# Sequence changes in a minibinder against a PaaI family thioesterase

The target was a PaaI family thioesterase from Hyphomicrobiales.

Target sequence: MSDRKTGLKWGADEILAFLERDFPQVFRNGQSYAIERLEPKGVSVRLIAGEAQLRPGGTVSGPTMMELVDLAMYMMLLARHGDAARLCVTTNFSISFLRKPPPGDIVVDLELIKHGRALSVGDARVHAAGREMLVAHGECTYHMVSDSATQSR

Starting minibinder sequence: YEKFKLSYDQLMPYLYLHSFAEQNAGDKKAVREALEALMKEARDAGDKDFVRLLEFFEKDYFQ

Predicted starting complex, target first:
Amino acid sequence: MSDRKTGLKWGADEILAFLERDFPQVFRNGQSYAIERLEPKGVSVRLIAGEAQLRPGGTVSGPTMMELVDLAMYMMLLARHGDAARLCVTTNFSISFLRKPPPGDIVVDLELIKHGRALSVGDARVHAAGREMLVAHGECTYHMVSDSATQSR
Amino acid sequence: YEKFKLSYDQLMPYLYLHSFAEQNAGDKKAVREALEALMKEARDAGDKDFVRLLEFFEKDYFQ
Repeated sequence: MSDRKTGLKWGADEILAFLERDFPQVFRNGQSYAIERLEPKGVSVRLIAGEAQLRPGGTVSGPTMMELVDLAMYMMLLARHGDAARLCVTTNFSISFLRKPPPGDIVVDLELIKHGRALSVGDARVHAAGREMLVAHGECTYHMVSDSATQSR
Repeated sequence: YEKFKLSYDQLMPYLYLHSFAEQNAGDKKAVREALEALMKEARDAGDKDFVRLLEFFEKDYFQ
């Protein structure tokens, strides 16, 4: 089995190395992430929660799930574009919190439902590891900075 | 269930408030002051959706 999908510039190790170098704050307070699936139009990302990410009572918070969804979208675009996606920006973010998650790992399954030159839209389904029931559903719209190589005012 | 729609400029300050609250769990006065500062900025900007999100945080954190 090949270790790289057709059409992807970066694999999981390259994405994670980039984040460790350029955005180390995503690993703050002992939290970490694993990329469990990486395809041309989809990614699955596991949040390995540290103690700081758990609310009193042992559940992962809403803000932490929002961060996971946004990061998964960013990772998907990094996989497709490499460094050219470094400066892409979120133009819209929506999320519905459906159920309280149990303590422990949470997984987002993100699918690109549109990938155009200017805009990309991802659909995100969040669930506890090993469970199919959704704890949250989100959508991200990112603006691709396709003209970042052209310096103008 | 709860549903929110945010821009980047709303999402990042909200996540920062949450991180601040986690780091300062024993100081409810400091967390309330941080929340109220963001609430004032949101109201001054006319950002009703962000105000609603901050009210959701207030209910969850101080209840």

All structures described here were predicted, and every effect on binding was computed from them rather than measured.

## 1. F4Y

The binder change F4Y was predicted to weaken the interaction with the target and was dropped. It added a hydroxyl to an aromatic ring on the binder's strand. Neither this variant nor the starting design could be placed reliably on the target, so contacts offered no explanation.

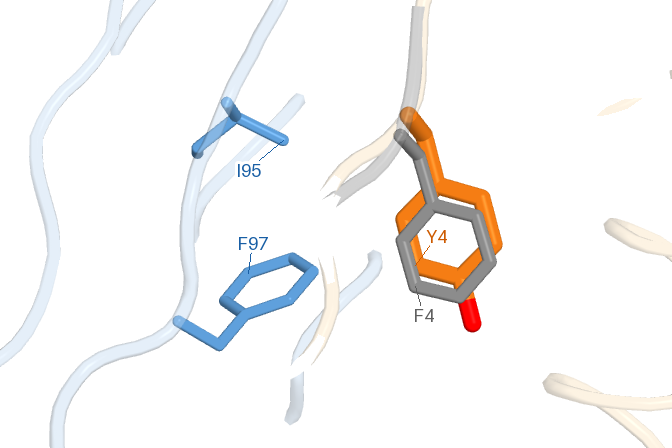
F4Y beside target I95 and F97, with the old side chain in gray, the new one in orange and target residues in blue. Here and below, any dashes link polar atoms that lie close in one sampled model; a bond that most other predictions lack is treated as absent in the text.

## 2. E2I+H18R

Predicted binding under E2I+H18R was impaired, and the starting design was retained. The pair removed a negative charge from the strand and added a positive one to the first helix. The binding mode remained uncertain, and neither change could be blamed individually.

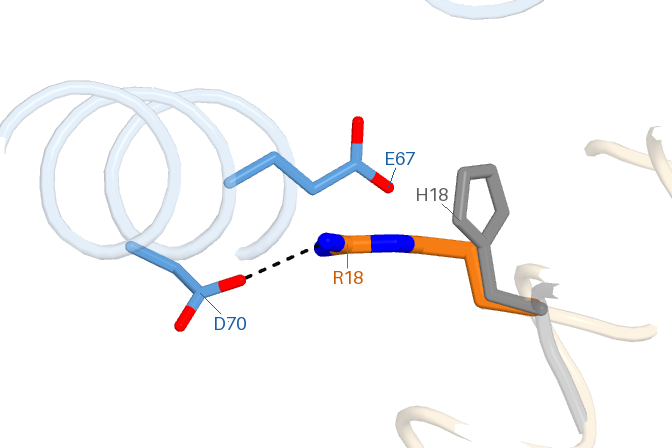
H18R near target E67 and D70, with the old binder superimposed on the new pose.

## 3. E2I

The E2I variant was predicted to bind about as well as the starting design and was not kept. Its placement was also uncertain. Since isoleucine alone was tolerated, the preceding loss probably arose from H18R or from the combination.

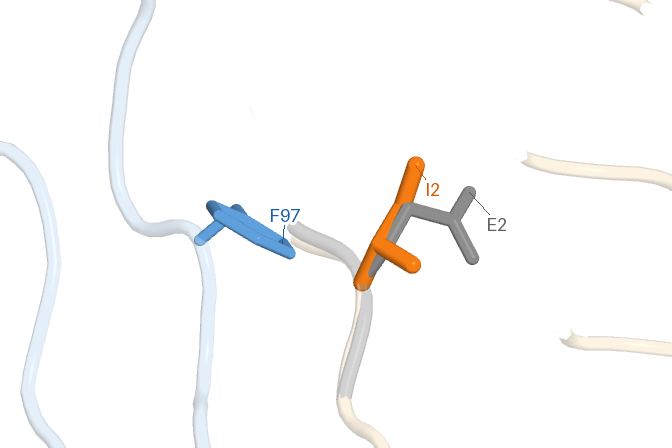
E2I beside target F97.

## 4. Y8G

In silico, Y8G greatly raised affinity, making this variant the best design so far. The binder now adopted a well-defined pose, with G8, at the start of the first helix, forming a backbone hydrogen bond to the backbone of target T91. Removing the bulky ring plausibly let the two main chains approach, and glycine's conformational freedom may also have helped.

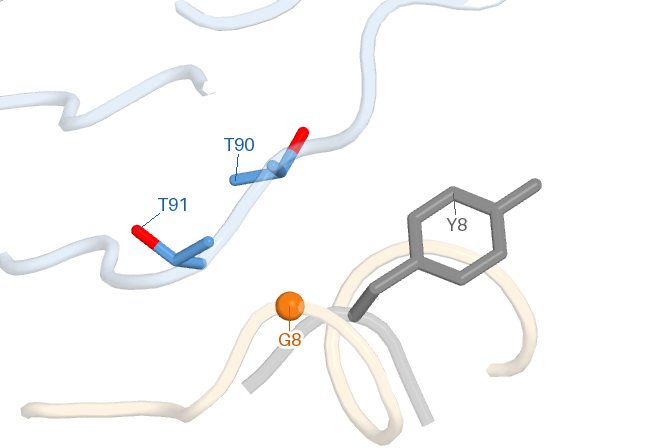
Y8G next to target T90 and T91.

## 5. L11R

The L11R variant was expected to bind far less avidly than the best design so far and was discarded. Leucine, on the first helix, had rested against target D70, T90 and F93, whereas arginine left the complex without a reliable pose. Despite the nearby aspartate, this site appeared unsuited to a long, charged side chain.

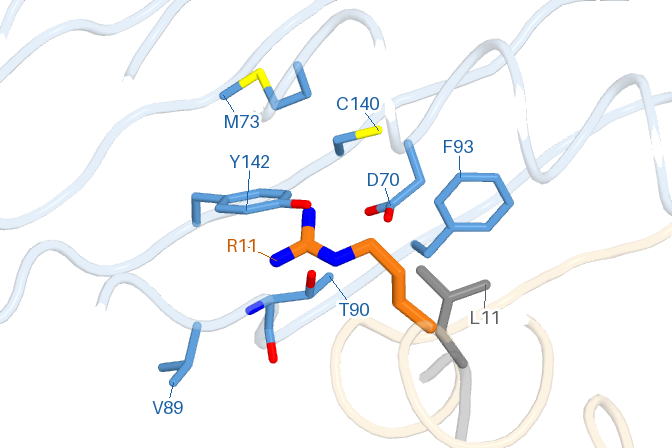
L11R superimposed on the earlier design's pose, among target D70, M73, V89, T90, F93, C140 and Y142.

## 6. E22T

E22T was unfavorable for predicted binding and was not adopted. The glutamate, on the first helix, had formed a salt bridge with target R28, while threonine lay against target N29 and A52 instead. Binder H18 also lost its hydrogen bond to R28. These losses probably outweighed a new contact between binder L6 and target M66.

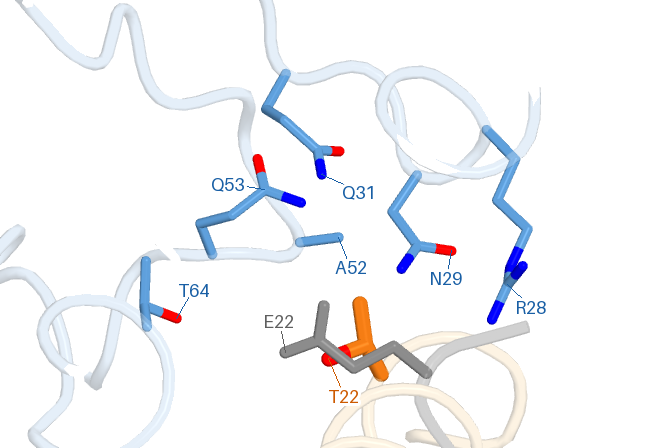
E22T among target R28, N29, Q31, A52, Q53 and T64.

## 7. L6Y+Q23Y

L6Y+Q23Y greatly weakened the modelled interaction and was rejected. On the strand, L6 had shared a backbone hydrogen bond with target F93, and on the first helix Q23 had touched target Q25 and R28. With two tyrosines, the binder could no longer be placed with confidence. Either ring might have crowded the interface, but their effects were not separated.

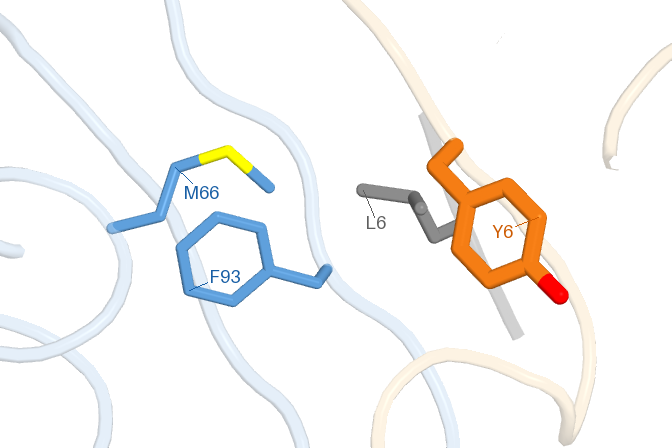
L6Y near target M66 and F93.

## 8. M12R+Y14F

Predicted binding under M12R+Y14F was greatly improved, and both changes to the first helix were carried forward. M12 had only grazed target D70 and T90, whereas R12 donated a hydrogen bond to the T90 backbone. F14 lay against target P63 and M66, as tyrosine had.

Elsewhere, binder E22 gained a hydrogen bond to target T64, and F56 on the binder's third helix met target G62 and P63, while binder K5 lost contact with target S94. This variant alone could not apportion the gain between the two changes.

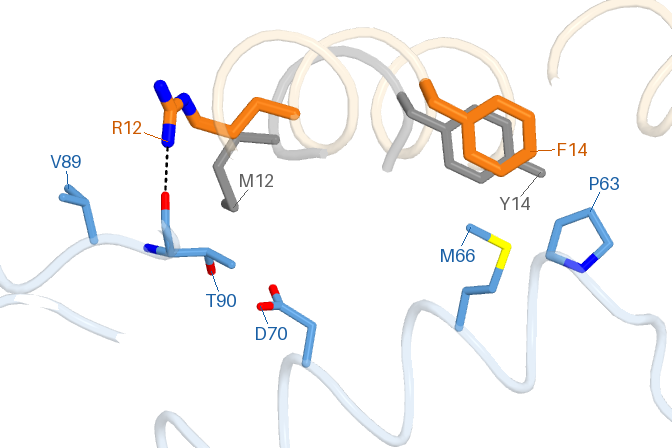
M12R+Y14F with target P63, M66, D70, V89 and T90.

## 9. F14Y

The F14Y variant was predicted to bind far worse, so phenylalanine stayed. Both rings contacted target P63 and M66, but with tyrosine binder F56 lost P63, although binder L6 gained M66. Because R12 was still present, this reversal isolated F14 as an important part of the preceding gain. A hydroxyl was probably costly to bury against this nonpolar patch.

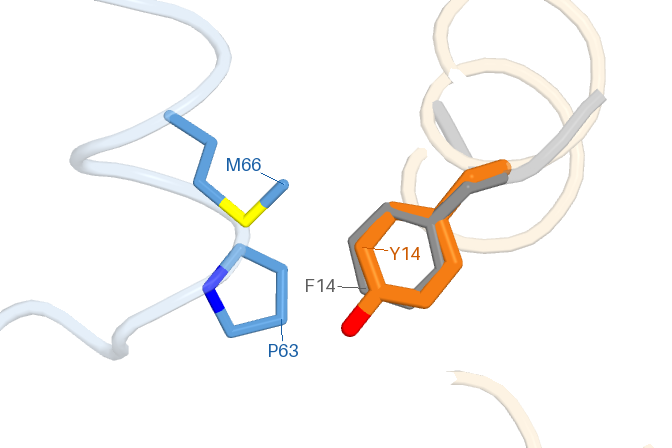
F14Y against target P63 and M66.

## 10. S7F

In silico, S7F did not appreciably alter affinity, and it was not kept. Serine on the strand had only brushed target T91, and phenylalanine made similarly marginal contact with T91 and N92. Binder R12 lost its hydrogen bond to target T90 without evident cost, suggesting that this bond contributed little.

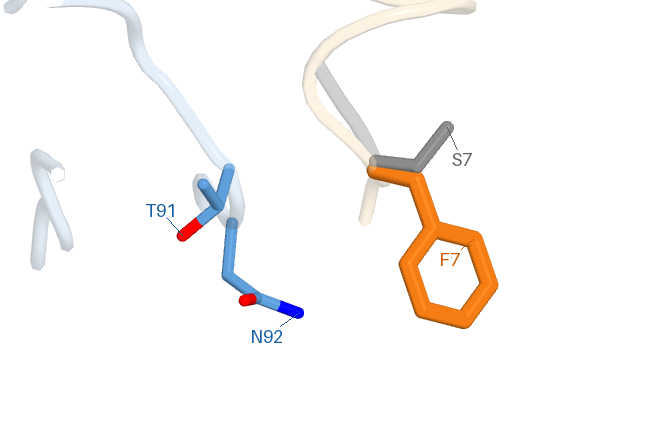
S7F beside target T91 and N92.

## 11. F4L+D60S

The F4L+D60S variant was expected to bind less avidly than the best design so far and was set aside. L4 kept the backbone bond to target I95 and the contacts with I95 and F97, and also reached target M66. On the third helix, S60 gave up aspartate's faint contacts with target S61, G62 and P63.

Binder L53 and F56 lost target M66 and G62, respectively, while binder S19 gained target Q25. A looser third helix might explain the result, though either change could have been responsible.

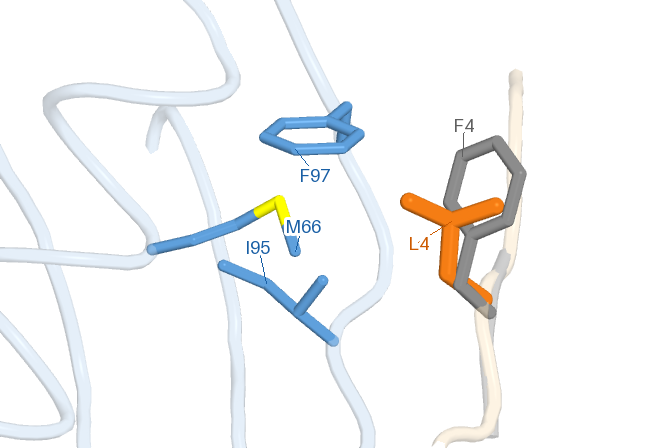
F4L with target M66, I95 and F97.

## 12. F4M

F4M was computed to be unfavorable for binding and was dropped. Methionine preserved the backbone bond to target I95 and the contact with F97, but no longer packed against I95. Binder F56 also lost target G62 and P63, although binder L6 gained target M66. A flexible chain seemed to fill this site less well than a flat ring.

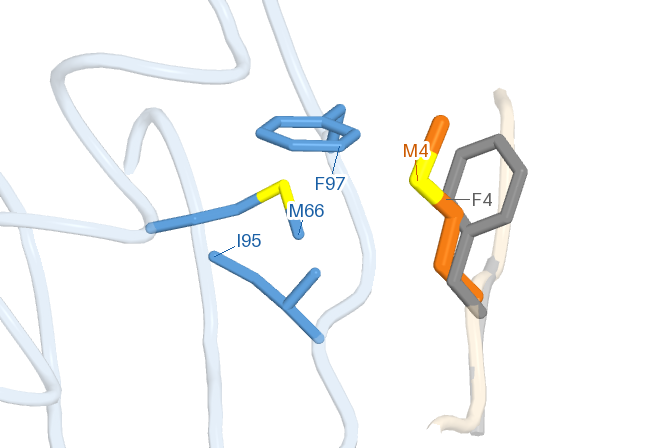
F4M with target M66, I95 and F97.

## 13. L11N

L11N was predicted to weaken the interaction greatly, so leucine remained. Asparagine still touched target T90 and F93 and even formed a hydrogen bond with target D70, while binder R12 lost its bond to T90. Together with L11R, this suggested that position 11 needed hydrophobic packing, which a polar partner for D70 could not replace.

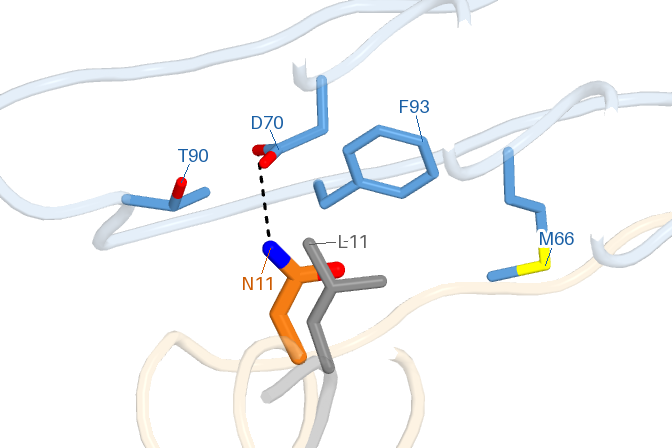
L11N among target M66, D70, T90 and F93.

## 14. S19R

Modelled binding under S19R was improved, and this variant became the best design so far. Serine, on the first helix, had scarcely reached target Q25 and R28. Arginine extended across target F23, Q25, R28 and E67 and formed a salt bridge with E67. The added packing and charge pairing apparently outweighed its proximity to the positively charged R28.

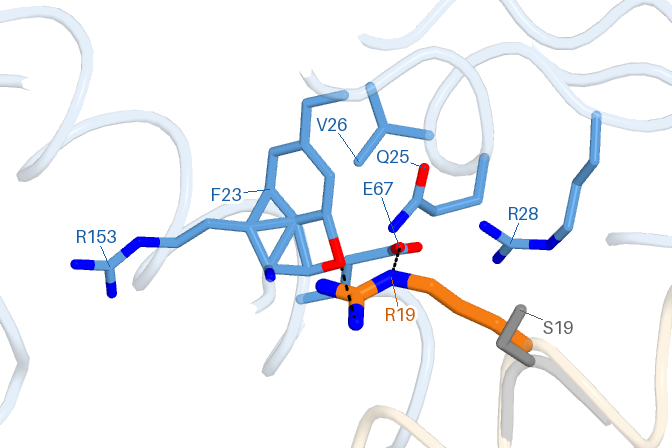
S19R among target F23, Q25, V26, R28, E67 and R153.

## 15. F14Y

The F14Y variant, now made in the presence of R19, was predicted to bind worse and was rejected. The ring still lay against target P63 and M66, but binder F56 lost contact with target F97. A penalty in both backgrounds supported the inference that this patch disfavored the hydroxyl.

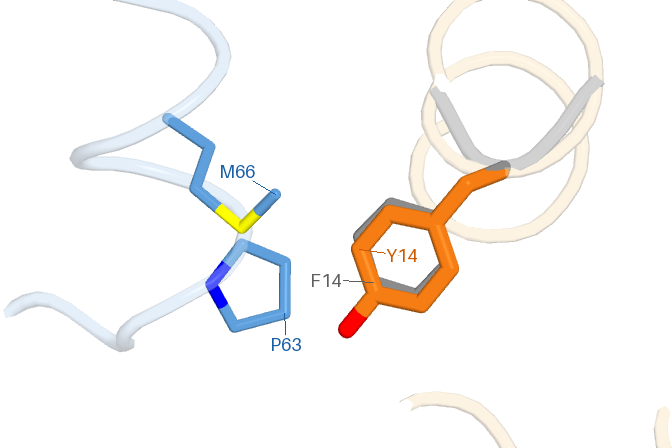
F14Y beside target P63 and M66.

## 16. F4Y+H18F

In silico, F4Y+H18F left affinity about unchanged, and neither change was adopted. Y4 reproduced phenylalanine's contacts with target I95 and F97. F18 stayed against target P63 and T64 but lacked histidine's hydrogen bonds to target R28 and T64. Binder Y1 gained target F97 as binder F56 lost it, and binder L15 lost target M66. The histidine bonds thus seemed dispensable, although opposing effects of the two changes could not be excluded.

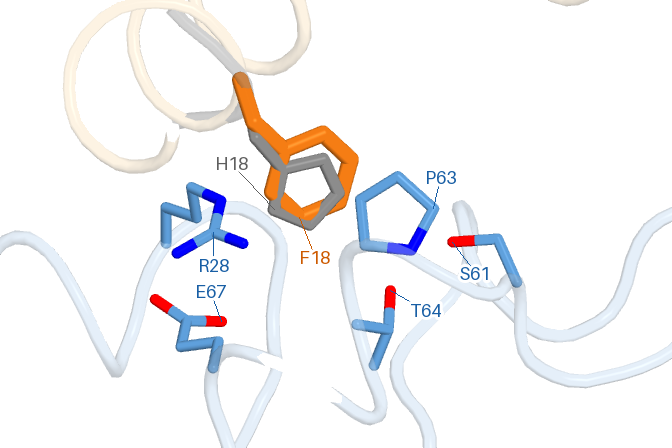
H18F among target R28, S61, P63, T64 and E67.

## 17. S7D

The S7D variant was expected to bind about as well as the best design so far and was not retained. Aspartate, like serine, only skimmed target T91 and N92. Tolerance of both an acid and an aromatic ring suggested that this side chain lay largely outside the interface.

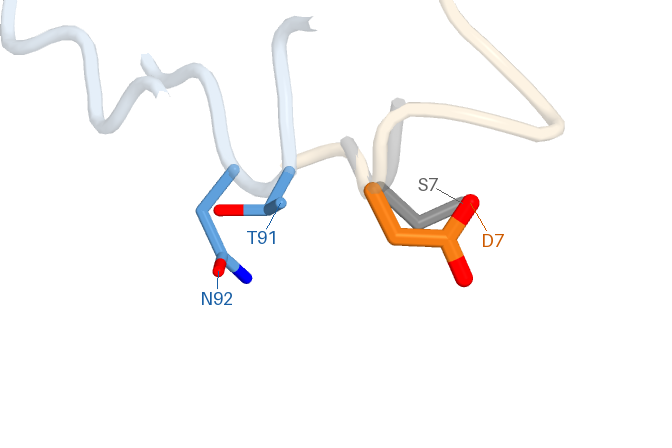
S7D beside target T91 and N92.

## 18. F4I+E22D

F4I+E22D was unfavorable for predicted binding and was discarded. I4 kept its backbone bond to target I95 and its contact with F97 but lost the packing against I95. The shorter D22 retained the salt bridge to target R28 and the backbone hydrogen bond with N29, but not the bond to T64. Binder F56 also lost target F97. The effect at position 4 resembled F4M, although either change might have contributed.

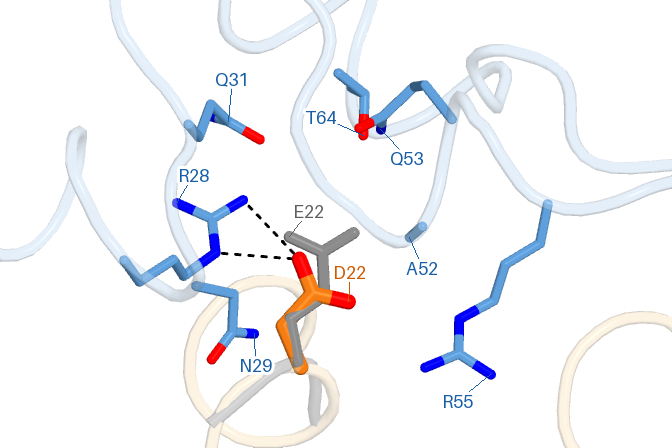
E22D among target R28, N29, Q31, A52, Q53, R55 and T64.

## 19. E22T

E22T left the predicted interaction about as strong as before and was not carried forward. Threonine lost the salt bridge to target R28 and the bond to T64, but formed a hydrogen bond with R28, touched A52 and kept the backbone bond with N29. Binder H18 and D60 gained contacts with target E67 and P63, respectively. Continued engagement of R28 may explain why a change that had been harmful earlier was tolerated here.

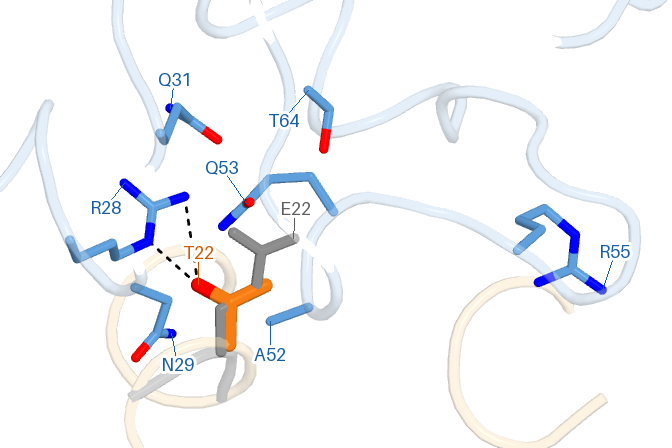
E22T among target R28, N29, Q31, A52, Q53, R55 and T64.

## The resulting design and the target's preferences

The best design overall carried Y8G+M12R+Y14F+S19R. It had a confidently modelled interface and was predicted to bind far better than the starting design.

Final sequence: YEKFKLSGDQLRPFLYLHRFAEQNAGDKKAVREALEALMKEARDAGDKDFVRLLEFFEKDYFQ

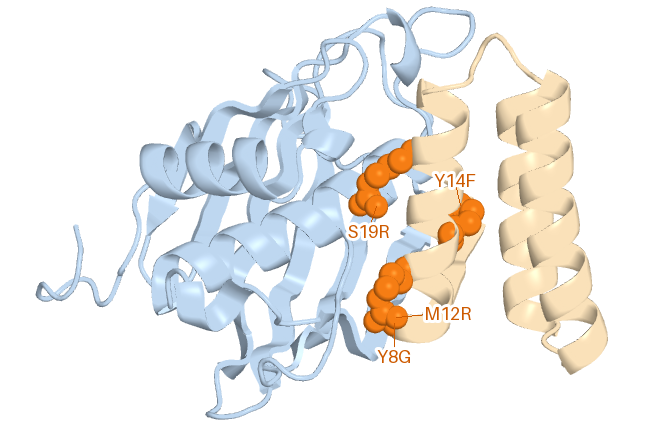
The whole final complex, with the target in pale blue, the binder in pale orange and side chains that differ from the start as orange spheres.

The predictions favored a binder that paired its backbone with the target's strand, through E2, F4, L6 and G8 opposite target F97, I95, F93 and T91, respectively. Glycine was strongly preferred to tyrosine at position 8. Position 4 appeared best served by an aromatic ring, since every variant with a nonaromatic residue there fared worse, although only methionine was tested alone.

Along the first helix, the predictions favored hydrophobic leucine at 11 against target T90 and F93, and phenylalanine at 14 against target P63 and M66, a patch also covered by binder L53 and F56. Farther along, they favored arginine at 19 to reach target E67, and a polar side chain at 22 that stayed engaged with target R28. Position 7 was permissive, and the separate value of R12 was not established. The changes to avoid were polar or charged residues at 11, tyrosine at 8 or 14, and the paired tyrosines at 6 and 23.